# Substitutions in a minibinder against a rhodanese-related sulfurtransferase

The target is a rhodanese-related sulfurtransferase from Paracoccaceae.

Target sequence: MNMLSRRSFLALGGAAILGVGAYTGVQVSRARAETAEVMTPAEALAAAAAGEILLVDIRRPDEWKKTGLGAHAVPIDMRDNEFIARVKAARTSETQPVAVICARGVRSARMTRLLEQAQVGPIVDIPEGMLGSSAGPGWLKGGLPVVQYE

Starting binder sequence: QMSDAELQRRELERGAQQDLAFIRAVRALVPFMTPAQKKKARKILKKAYDDYGANPEVRAELKKLIKLVA

Here is the predicted structure of the unmutated complex.
């Protein structure tokens, strides 16, 4: 019956750590706009190189300096009060899809919701990010090209 | 309808409130963590620092939590 009191305590601590680690993935999938599509970094690179999408790196400038930008990415900090206006200005047309990438897919998932609310679409999310996530290794570990920022 | 800037402010605030709730939930679990679990939590939280760090209050609260599980 209560042979689990010591094992329950250890399992509770273990479940707590698993819960902490899983929280990001669950919140990411629930945050993403329903109309957003998903691309891998390799798909996003190919589409951006072809001019088919606008690829936006929404991270902070210190992050861009640290890793560089993915090739063909446009750096627009999500904290910029003019973020939506800058995205609209960077598009080649009002129908060009906007793809957003951040470090690990948390910020970009949330920003797909903002883009949807602002009626800026079609929308693409890149859940692997620059650094990797539960969705996969990410732009950098995938060996995709970067351009130095600054 | 709200301006693009107001939509952005609201979405950033919504995200920050979710992150603060998450931080509060993790802090409540600290008493149940062994030293090894605290070390693992610290690694996870340090990775999350930049992911959740668009908001200064969230960054500050994450920094405090990382110290608590040190």
């Amino acid at each position: 019956m209560n042979m689990l009191s010591r094992r329950s305590f250890l399992a509770l601590g273990g479940a707590a750590i698993l819960g902490v680690g899983a929280y990001t993935g669950v919140q990411v999938s629930r945050a993403r706009a329903e109309t957003a599509e998903v691309m891998t970094p390799a798909e996003a690179l190919a589409a951006a190189a072809a001019g088919e999408i606008l690829l936006v790196d929404i991270r902070r400038p210190d992050e861009w300096k640290k890793t560089g930008l993915g090739a063909h990415a446009v750096p627009i900090d999500m904290r910029d009060n003019e973020f939506i206006a800058r995205v609209k200005a960077a598009r080649t047309s009002e129908t060009q899809p906007v793809a957003v990438i951040c470090a690990r897919g948390v910020r970009s998932a949330r920003m797909t919701r903002l883009l949807e609310q602002a009626q800026v679409g079609p929308i693409v999310d890149i859940p692997e990010g620059m650094l990797g996530s539960s969705a996969g290794p990410g732009w950098l570990k995938g060996g995709l090209p970067v351009v130095q920022y600054e | 309808q709200m301006s693009d800037a107001e939509l952005q402010r609201r979405e950033l605030e919504r995200g920050a409130q979710q992150d603060l709730a998450f931080i509060r939930a993790v802090r409540a679990l600290v008493p149940f963590m062994t030293p090894a679990q605290k070390k693992k939590a610290r690694k996870i939280l340090k990775k999350a620092y930049d992911d959740y760090g668009a908001n200064p209050e969230v960054r500050a609260e994450l920094k405090k939590l990382i110290k608590l599980v040190a």

All structures here are computer-generated, and the effects on binding are predicted from them, not measured.

## Mutant 1: E11R, D19A and I44V

Problem. In the starting binder, the first parent, Glu11 touches target Arg113, Leu114 and Gln117, hydrogen-bonding to the last. Binder Asp19 forms a salt bridge with target Arg110, and binder Ile44 rests against target Val20 and Gly21. What do E11R, D19A and I44V do together?

Solution. The mutant scores far below the parent and is dropped. No reliable bound arrangement emerges. Losing acids and adding a base near target arginines may be responsible, but this mutant cannot separate the substitutions.

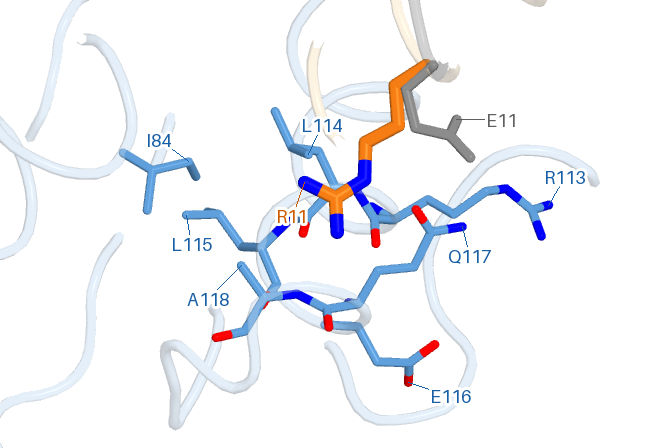
E11R overlaid on the parent's pose near target Arg113, Leu114 and Gln117, with the old side chain gray, the new one orange and target residues blue. Here and below, any dashes link polar atoms that lie close in one sampled model; the text counts only contacts that most of the models share.

## Mutant 2: Y52L

Problem. Binder loop residue Tyr52 touches target Tyr23 and Val106 and hydrogen-bonds to Thr24. How does Y52L compare?

Solution. It outperforms the parent in silico and replaces it. Leucine lies against target Tyr23 and Thr24 without the hydrogen bond, suggesting that a smaller nonpolar side chain fits this spot more easily.

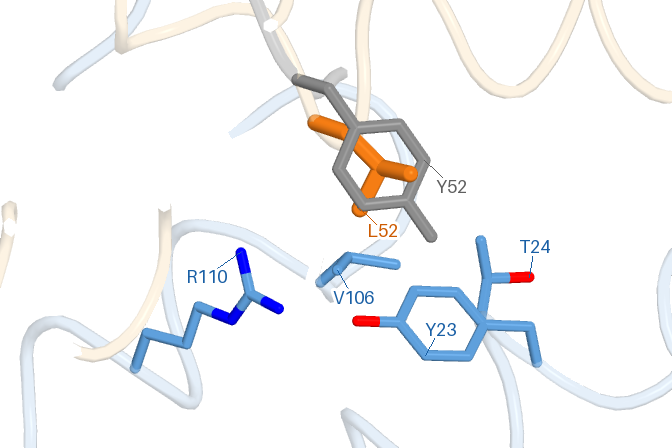
Y52L beside target Tyr23, Thr24 and Val106.

## Mutant 3: D51E

Problem. Asp51, ending the binder's second helix, touches target Val106 and forms a salt bridge with Arg104. What follows from lengthening it with D51E?

Solution. The mutant scores above the parent and is carried forward. Glu51 hydrogen-bonds to the backbone of target Ala103, Arg104, Val106 and Arg107 and pairs with Arg107's charge. Binder Asp50 switches its salt bridge from target Arg60 to Arg104. The extra methylene probably lets the carboxylate reach a cradle of backbone amides, a natural site for an anion.

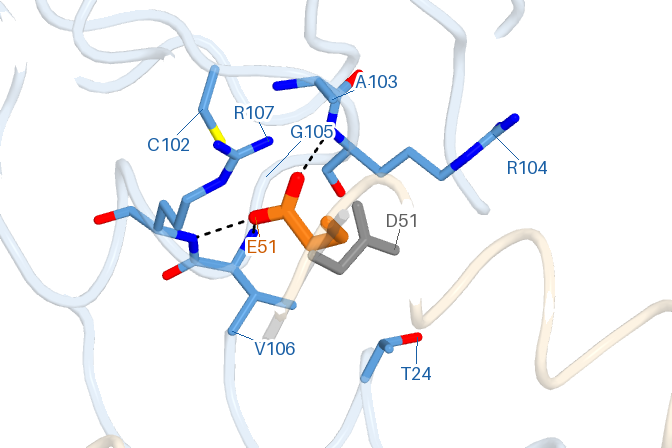
D51E at the target segment from Cys102 to Arg107.

## Mutant 4: R42E

Problem. Arg42, in the binder's second helix, has no lasting contact with the target. Does reversing its charge with R42E matter?

Solution. The mutant scores level with the parent, which stays. Glu42 also makes no lasting contact, which probably explains the tolerance.

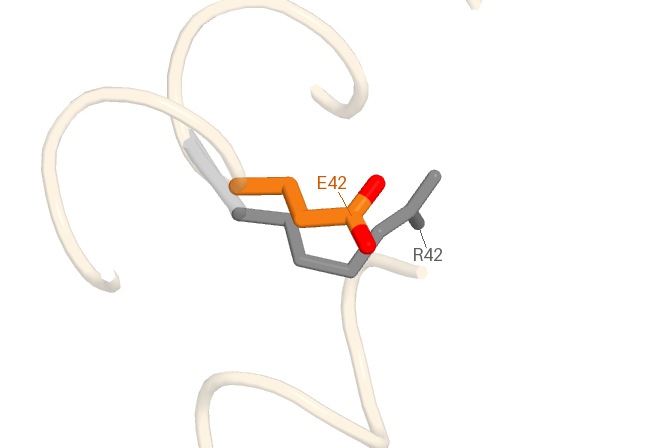
R42E, with no target residue near enough to draw.

## Mutant 5: L29A

Problem. Leu29, in the binder's first helix, leans on target Ala16. What is the effect of L29A?

Solution. Performance in silico is essentially unchanged, and the parent is kept. Alanine only grazes target Ala16, so that contact seems to contribute little.

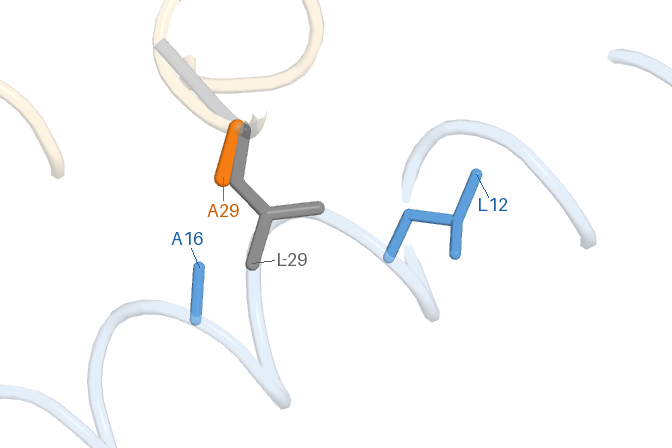
L29A near target Leu12 and Ala16.

## Mutant 6: E11R

Problem. Binder Glu11 still lies against target Arg113, Leu114 and Gln117. What does E11R do alone?

Solution. It underperforms heavily in silico and is discarded. The model finds no dependable placement, plausibly because a long cation is unwelcome beside target Arg113. This substitution could suffice to explain the first mutant, though it does not clear the other two.

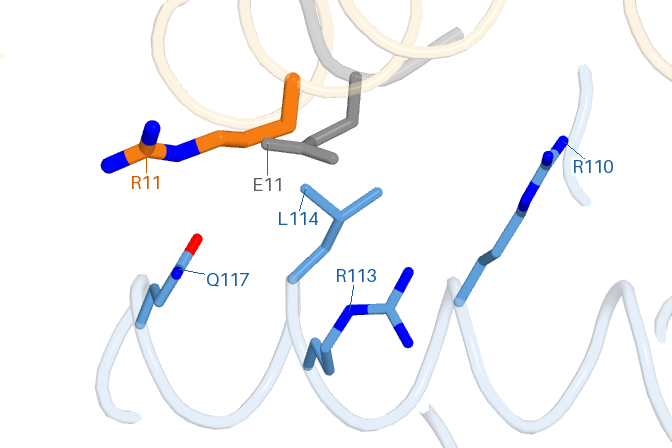
E11R near target Arg110, Arg113, Leu114 and Gln117.

## Mutant 7: F32L

Problem. Phe32, late in the binder's first helix, touches target Leu4, Phe9 and Leu12. How does F32L fare?

Solution. It scores about the same, leaving the parent in place. Leucine retains only target Phe9, so broad coverage of this patch appears unnecessary.

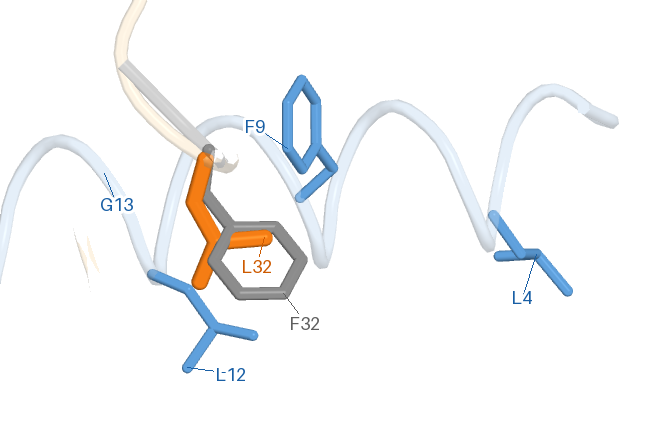
F32L near target Leu4, Phe9 and Leu12.

## Mutant 8: E51F

Problem. Binder Glu51 engages the target backbone between Ala103 and Arg107, as well as Arg107's charge. What happens with E51F?

Solution. The mutant scores below the parent and is set aside. Phe51 keeps just a main-chain hydrogen bond to target Arg107, and binder Asp50 loses its salt bridge to target Arg104. A nonpolar ring presumably cannot satisfy the amides that held the carboxylate.

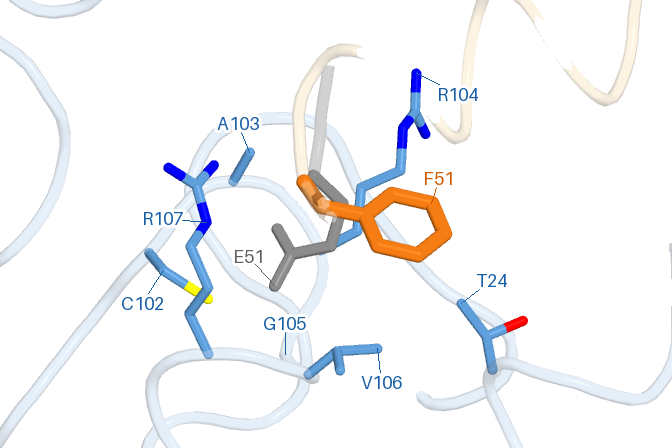
E51F at the target segment from Cys102 to Arg107.

## Mutant 9: L52P

Problem. Binder Leu52 now sits against target Tyr23 and Val106. How does L52P affect the design?

Solution. It scores far below the parent and is rejected. No credible complex is predicted. Proline restricts the backbone and lacks an amide hydrogen, so it may distort the turn that positions binder Glu51.

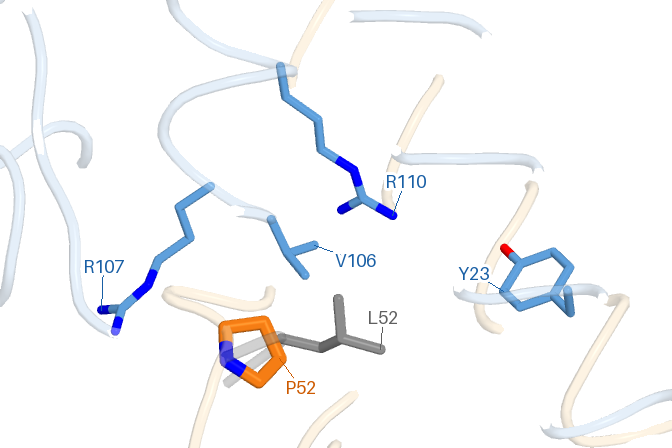
L52P near target Tyr23, Val106 and Arg107.

## Mutant 10: Q18K, A41E and L52I

Problem. Binder Gln18 has a backbone hydrogen bond with target Tyr23, binder Ala41 skims target Ile17, and binder Leu52 touches target Tyr23 and Val106. What comes of combining Q18K, A41E and L52I?

Solution. The combination underperforms badly in silico, so the parent remains. None of the new residues holds a stable contact, and binder Glu11 loses target Gln117. New charges or isoleucine's branching could disturb the fit, but no single cause is isolated.

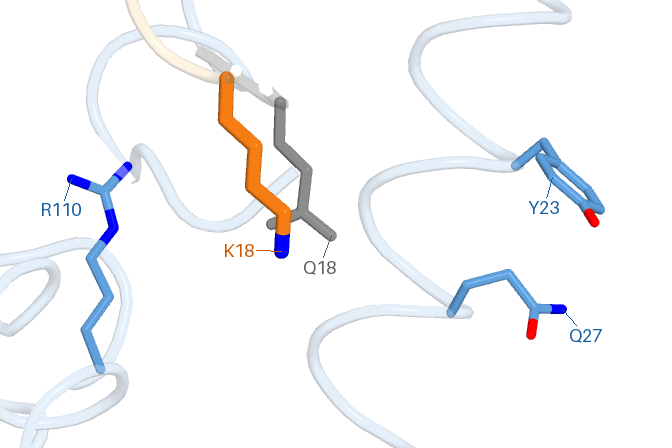
Q18K near target Tyr23, Gln27 and Arg110.

## Mutant 11: Q37L

Problem. Gln37, in the binder's second helix, meets target Gly13 and Ile17. What does the nonpolar substitution Q37L do?

Solution. The mutant ties with the parent and is not adopted. Leucine touches the same residues, suggesting that polarity matters little here.

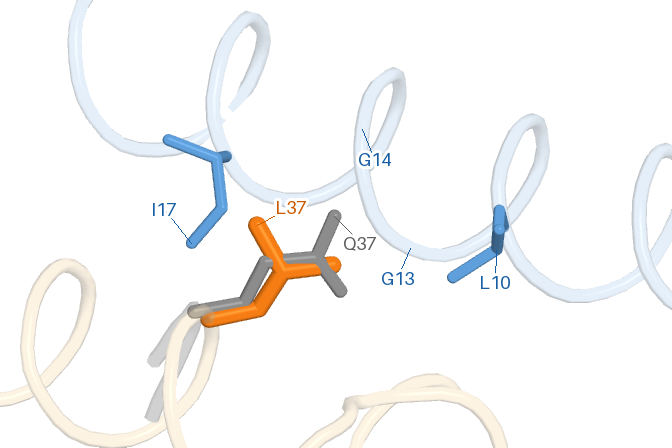
Q37L beside target Gly13 and Ile17.

## Mutant 12: D4N, R14K and L29A

Problem. In the binder's first helix, Asp4 touches target Ile84 and forms a salt bridge with Lys88, Arg14 sits near the like-charged target Arg113, and Leu29 meets target Ala16. How do D4N, R14K and L29A fare together?

Solution. This mutant outperforms the parent in silico and succeeds it. Asn4 keeps target Ile84 without the salt bridge, Lys14 has no persistent contact, and Ala29 only brushes target Ala16. Relief of repulsion from target Arg113 is plausible but unproven. L29A was neutral alone, and the other two are not tested separately.

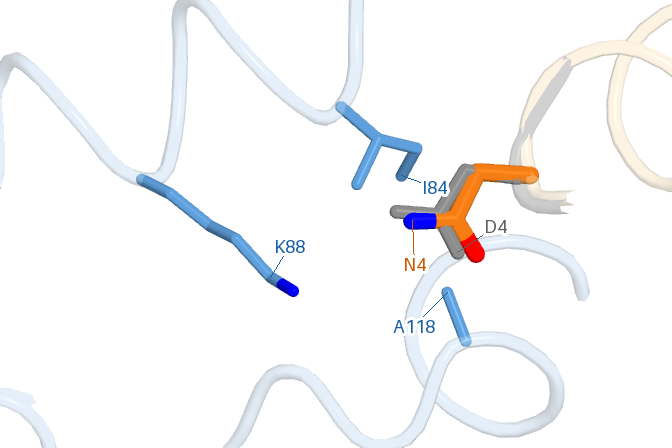
D4N near target Ile84, Lys88 and Ala118.

## Mutant 13: E51W

Problem. Binder Glu51 hydrogen-bonds along the target backbone from Ala103 to Arg107 and keeps its salt bridge to Arg107. What does E51W bring?

Solution. The mutant scores far below the parent and goes no further. Tryptophan spreads over target Tyr23, Thr24, Arg104 and Val106, but of the polar network only the main-chain bond to Arg107 survives. Binder Ile44 and Leu45 also lose contacts. As with phenylalanine, bulk seems a poor replacement for the carboxylate.

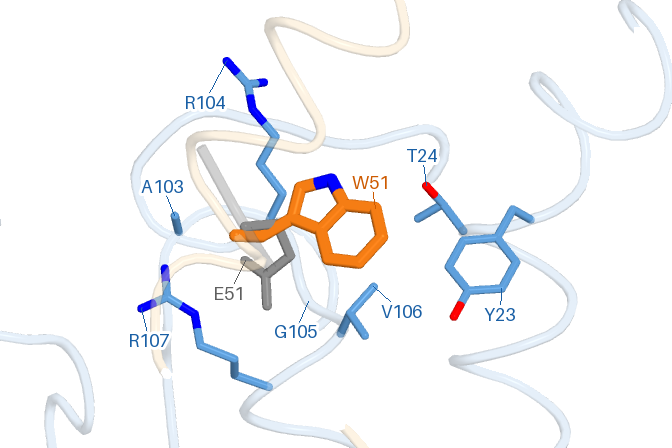
E51W near target Tyr23, Thr24 and Ala103 to Arg107.

## Mutant 14: F32L

Problem. In the present parent, which carries Ala29, binder Phe32 touches target Phe9 and Leu12. How does F32L do here?

Solution. It scores on a par with the parent, which is retained. Leucine reaches both residues, so an aromatic ring seems optional.

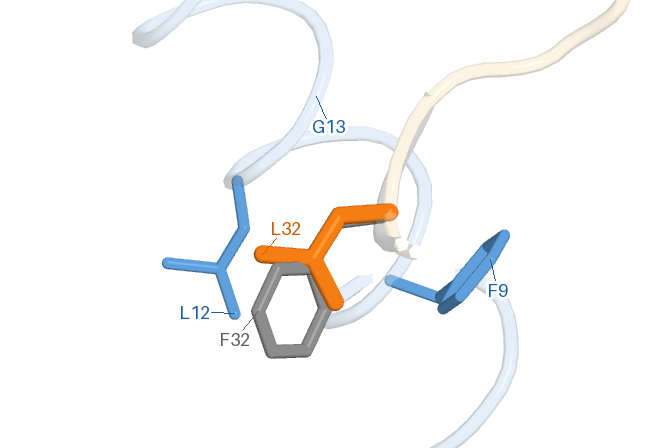
F32L beside target Phe9, Leu12 and Gly13.

## Mutant 15: E11A

Problem. Binder Glu11 contacts target Arg113 and Leu114 and hydrogen-bonds to Gln117. What happens when E11A shortens it?

Solution. The mutant holds even in silico, and the parent stands. Alanine makes only glancing contact with target Met111 and Leu114. Glutamate's interactions thus look dispensable, and E11R's penalty more likely comes from arginine's charge or size.

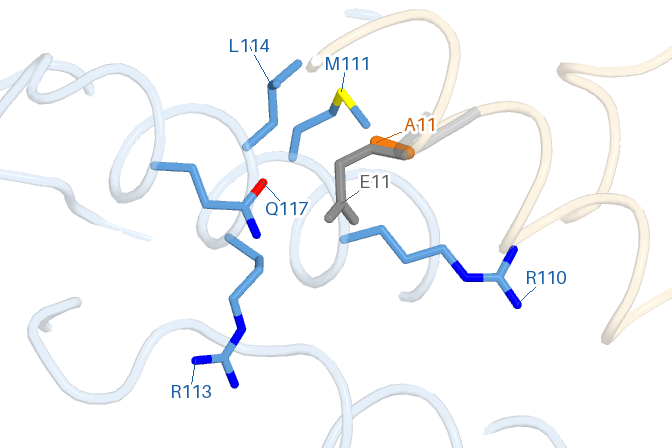
E11A near target Met111, Arg113, Leu114 and Gln117.

## Mutant 16: Q37N

Problem. Binder Gln37 lies over target Gly13 and Ile17. How does the shorter amide of Q37N compare?

Solution. There is no appreciable difference in silico, so the parent continues. Asparagine keeps only target Ile17. Together with Q37L, this suggests a permissive position.

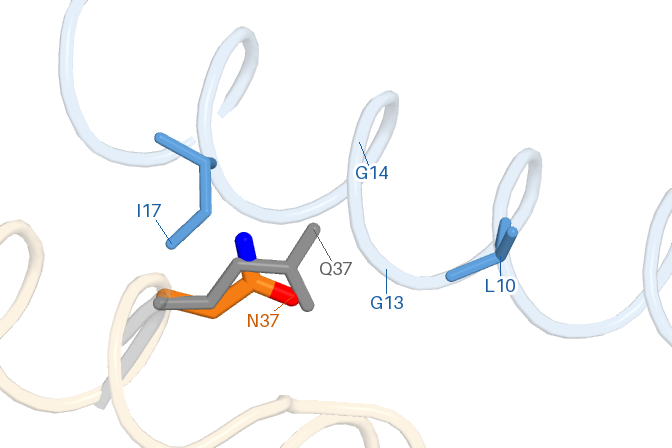
Q37N near target Gly13 and Ile17.

## Mutant 17: V26L

Problem. Val26, in the binder's first helix, rests against target Val20. What is the effect of enlarging it with V26L?

Solution. The mutant underperforms the parent in silico and is not kept. Leucine adds target Ala16, while binder Asp50 and Ala54 lose close contact with target Arg104 and Met78, respectively. The larger side chain may nudge the whole binder out of position.

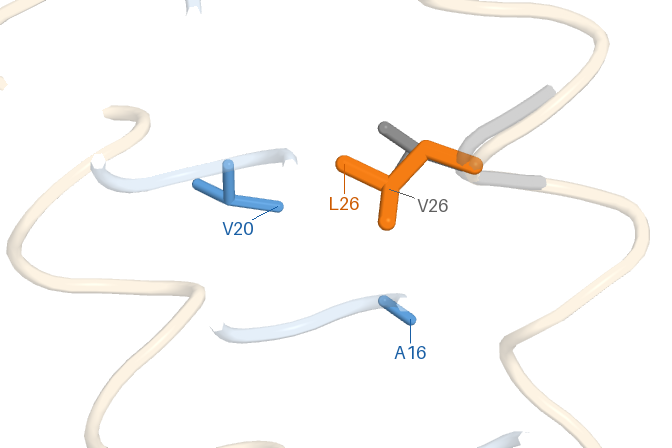
V26L beside target Ala16 and Val20.

## Mutant 18: L7M, F22H and K47R

Problem. Binder Leu7 touches target Gln117 and Ala118, binder Phe22 covers target Val20 and Tyr23, and binder Lys47 lies against the like-charged target Arg104. What results from L7M, F22H and K47R?

Solution. The mutant scores far below the parent, which carries on. Met7 loses target Ala118, His22 loses target Val20, and Arg47 remains beside target Arg104. Weaker nonpolar packing may contribute, though the blame cannot be divided.

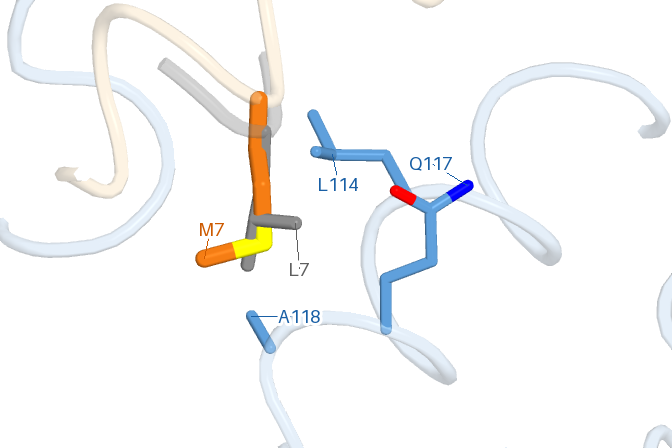
L7M near target Leu114, Gln117 and Ala118.

## Mutant 19: G15R, F32L and L45I

Problem. Binder Gly15 lightly contacts target Arg110, binder Phe32 meets target Phe9 and Leu12, and binder Leu45 touches target Val20. How do G15R, F32L and L45I perform together?

Solution. They underperform severely in silico and are dropped. The binder has no convincing predicted position. F32L was neutral alone, which points toward the other substitutions. Arg15 could crowd and repel target Arg110, but L45I cannot be excluded.

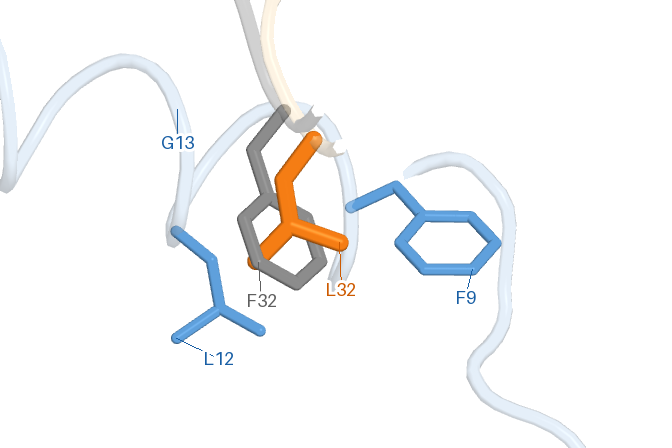
F32L near target Phe9, Leu12 and Gly13.

## The final design

The best design overall is mutant 12, carrying D4N, R14K, L29A, D51E and Y52L. It scores far above the starting binder, and its interface is predicted with confidence.

Final binder sequence: QMSNAELQRRELEKGAQQDLAFIRAVRAAVPFMTPAQKKKARKILKKAYDELGANPEVRAELKKLIKLVA

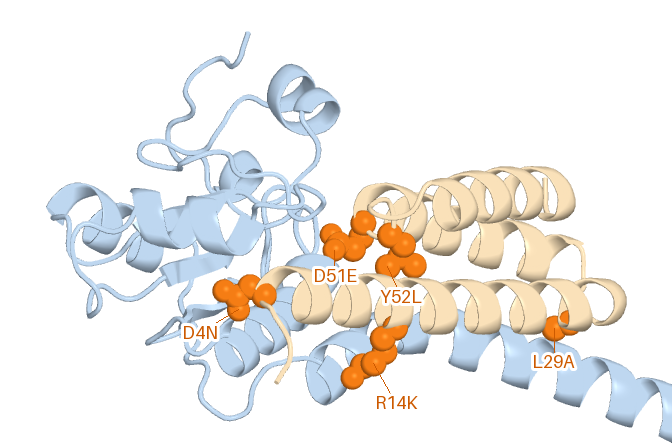
The final complex, with the target pale blue, the binder pale orange and side chains that differ from the start as orange spheres.

## What this target wants from a binder

The predictions most clearly favor glutamate at binder position 51, reaching the target backbone from Ala103 to Arg107, while neighboring Asp50 pairs with target Arg104. Aspartate does less well at 51, and the aromatic residues tried are unfavorable. At binder position 52 they favor leucine, against target Tyr23 and Val106, over tyrosine and especially proline.

Binder Phe22, Val26, Ile44 and Leu45 form a nonpolar patch around target Val20. Valine is preferred to leucine at 26, while the others were changed only in combinations. Binder Leu7 against target Ala118, Gln8 bonded to the backbone of target Met78 and Asp80, and Asp19 paired with target Arg110 also support the modelled interface, though none was tested alone.

The predictions argue against arginine at binder position 11, where glutamate or alanine serves, and suggest caution with added positive charge near target Arg110 and Arg113. Asn4 and Lys14 are favored only as part of a group with Ala29. Binder positions 29, 32, 37 and 42 tolerate the single substitutions tried and appear to offer the most freedom.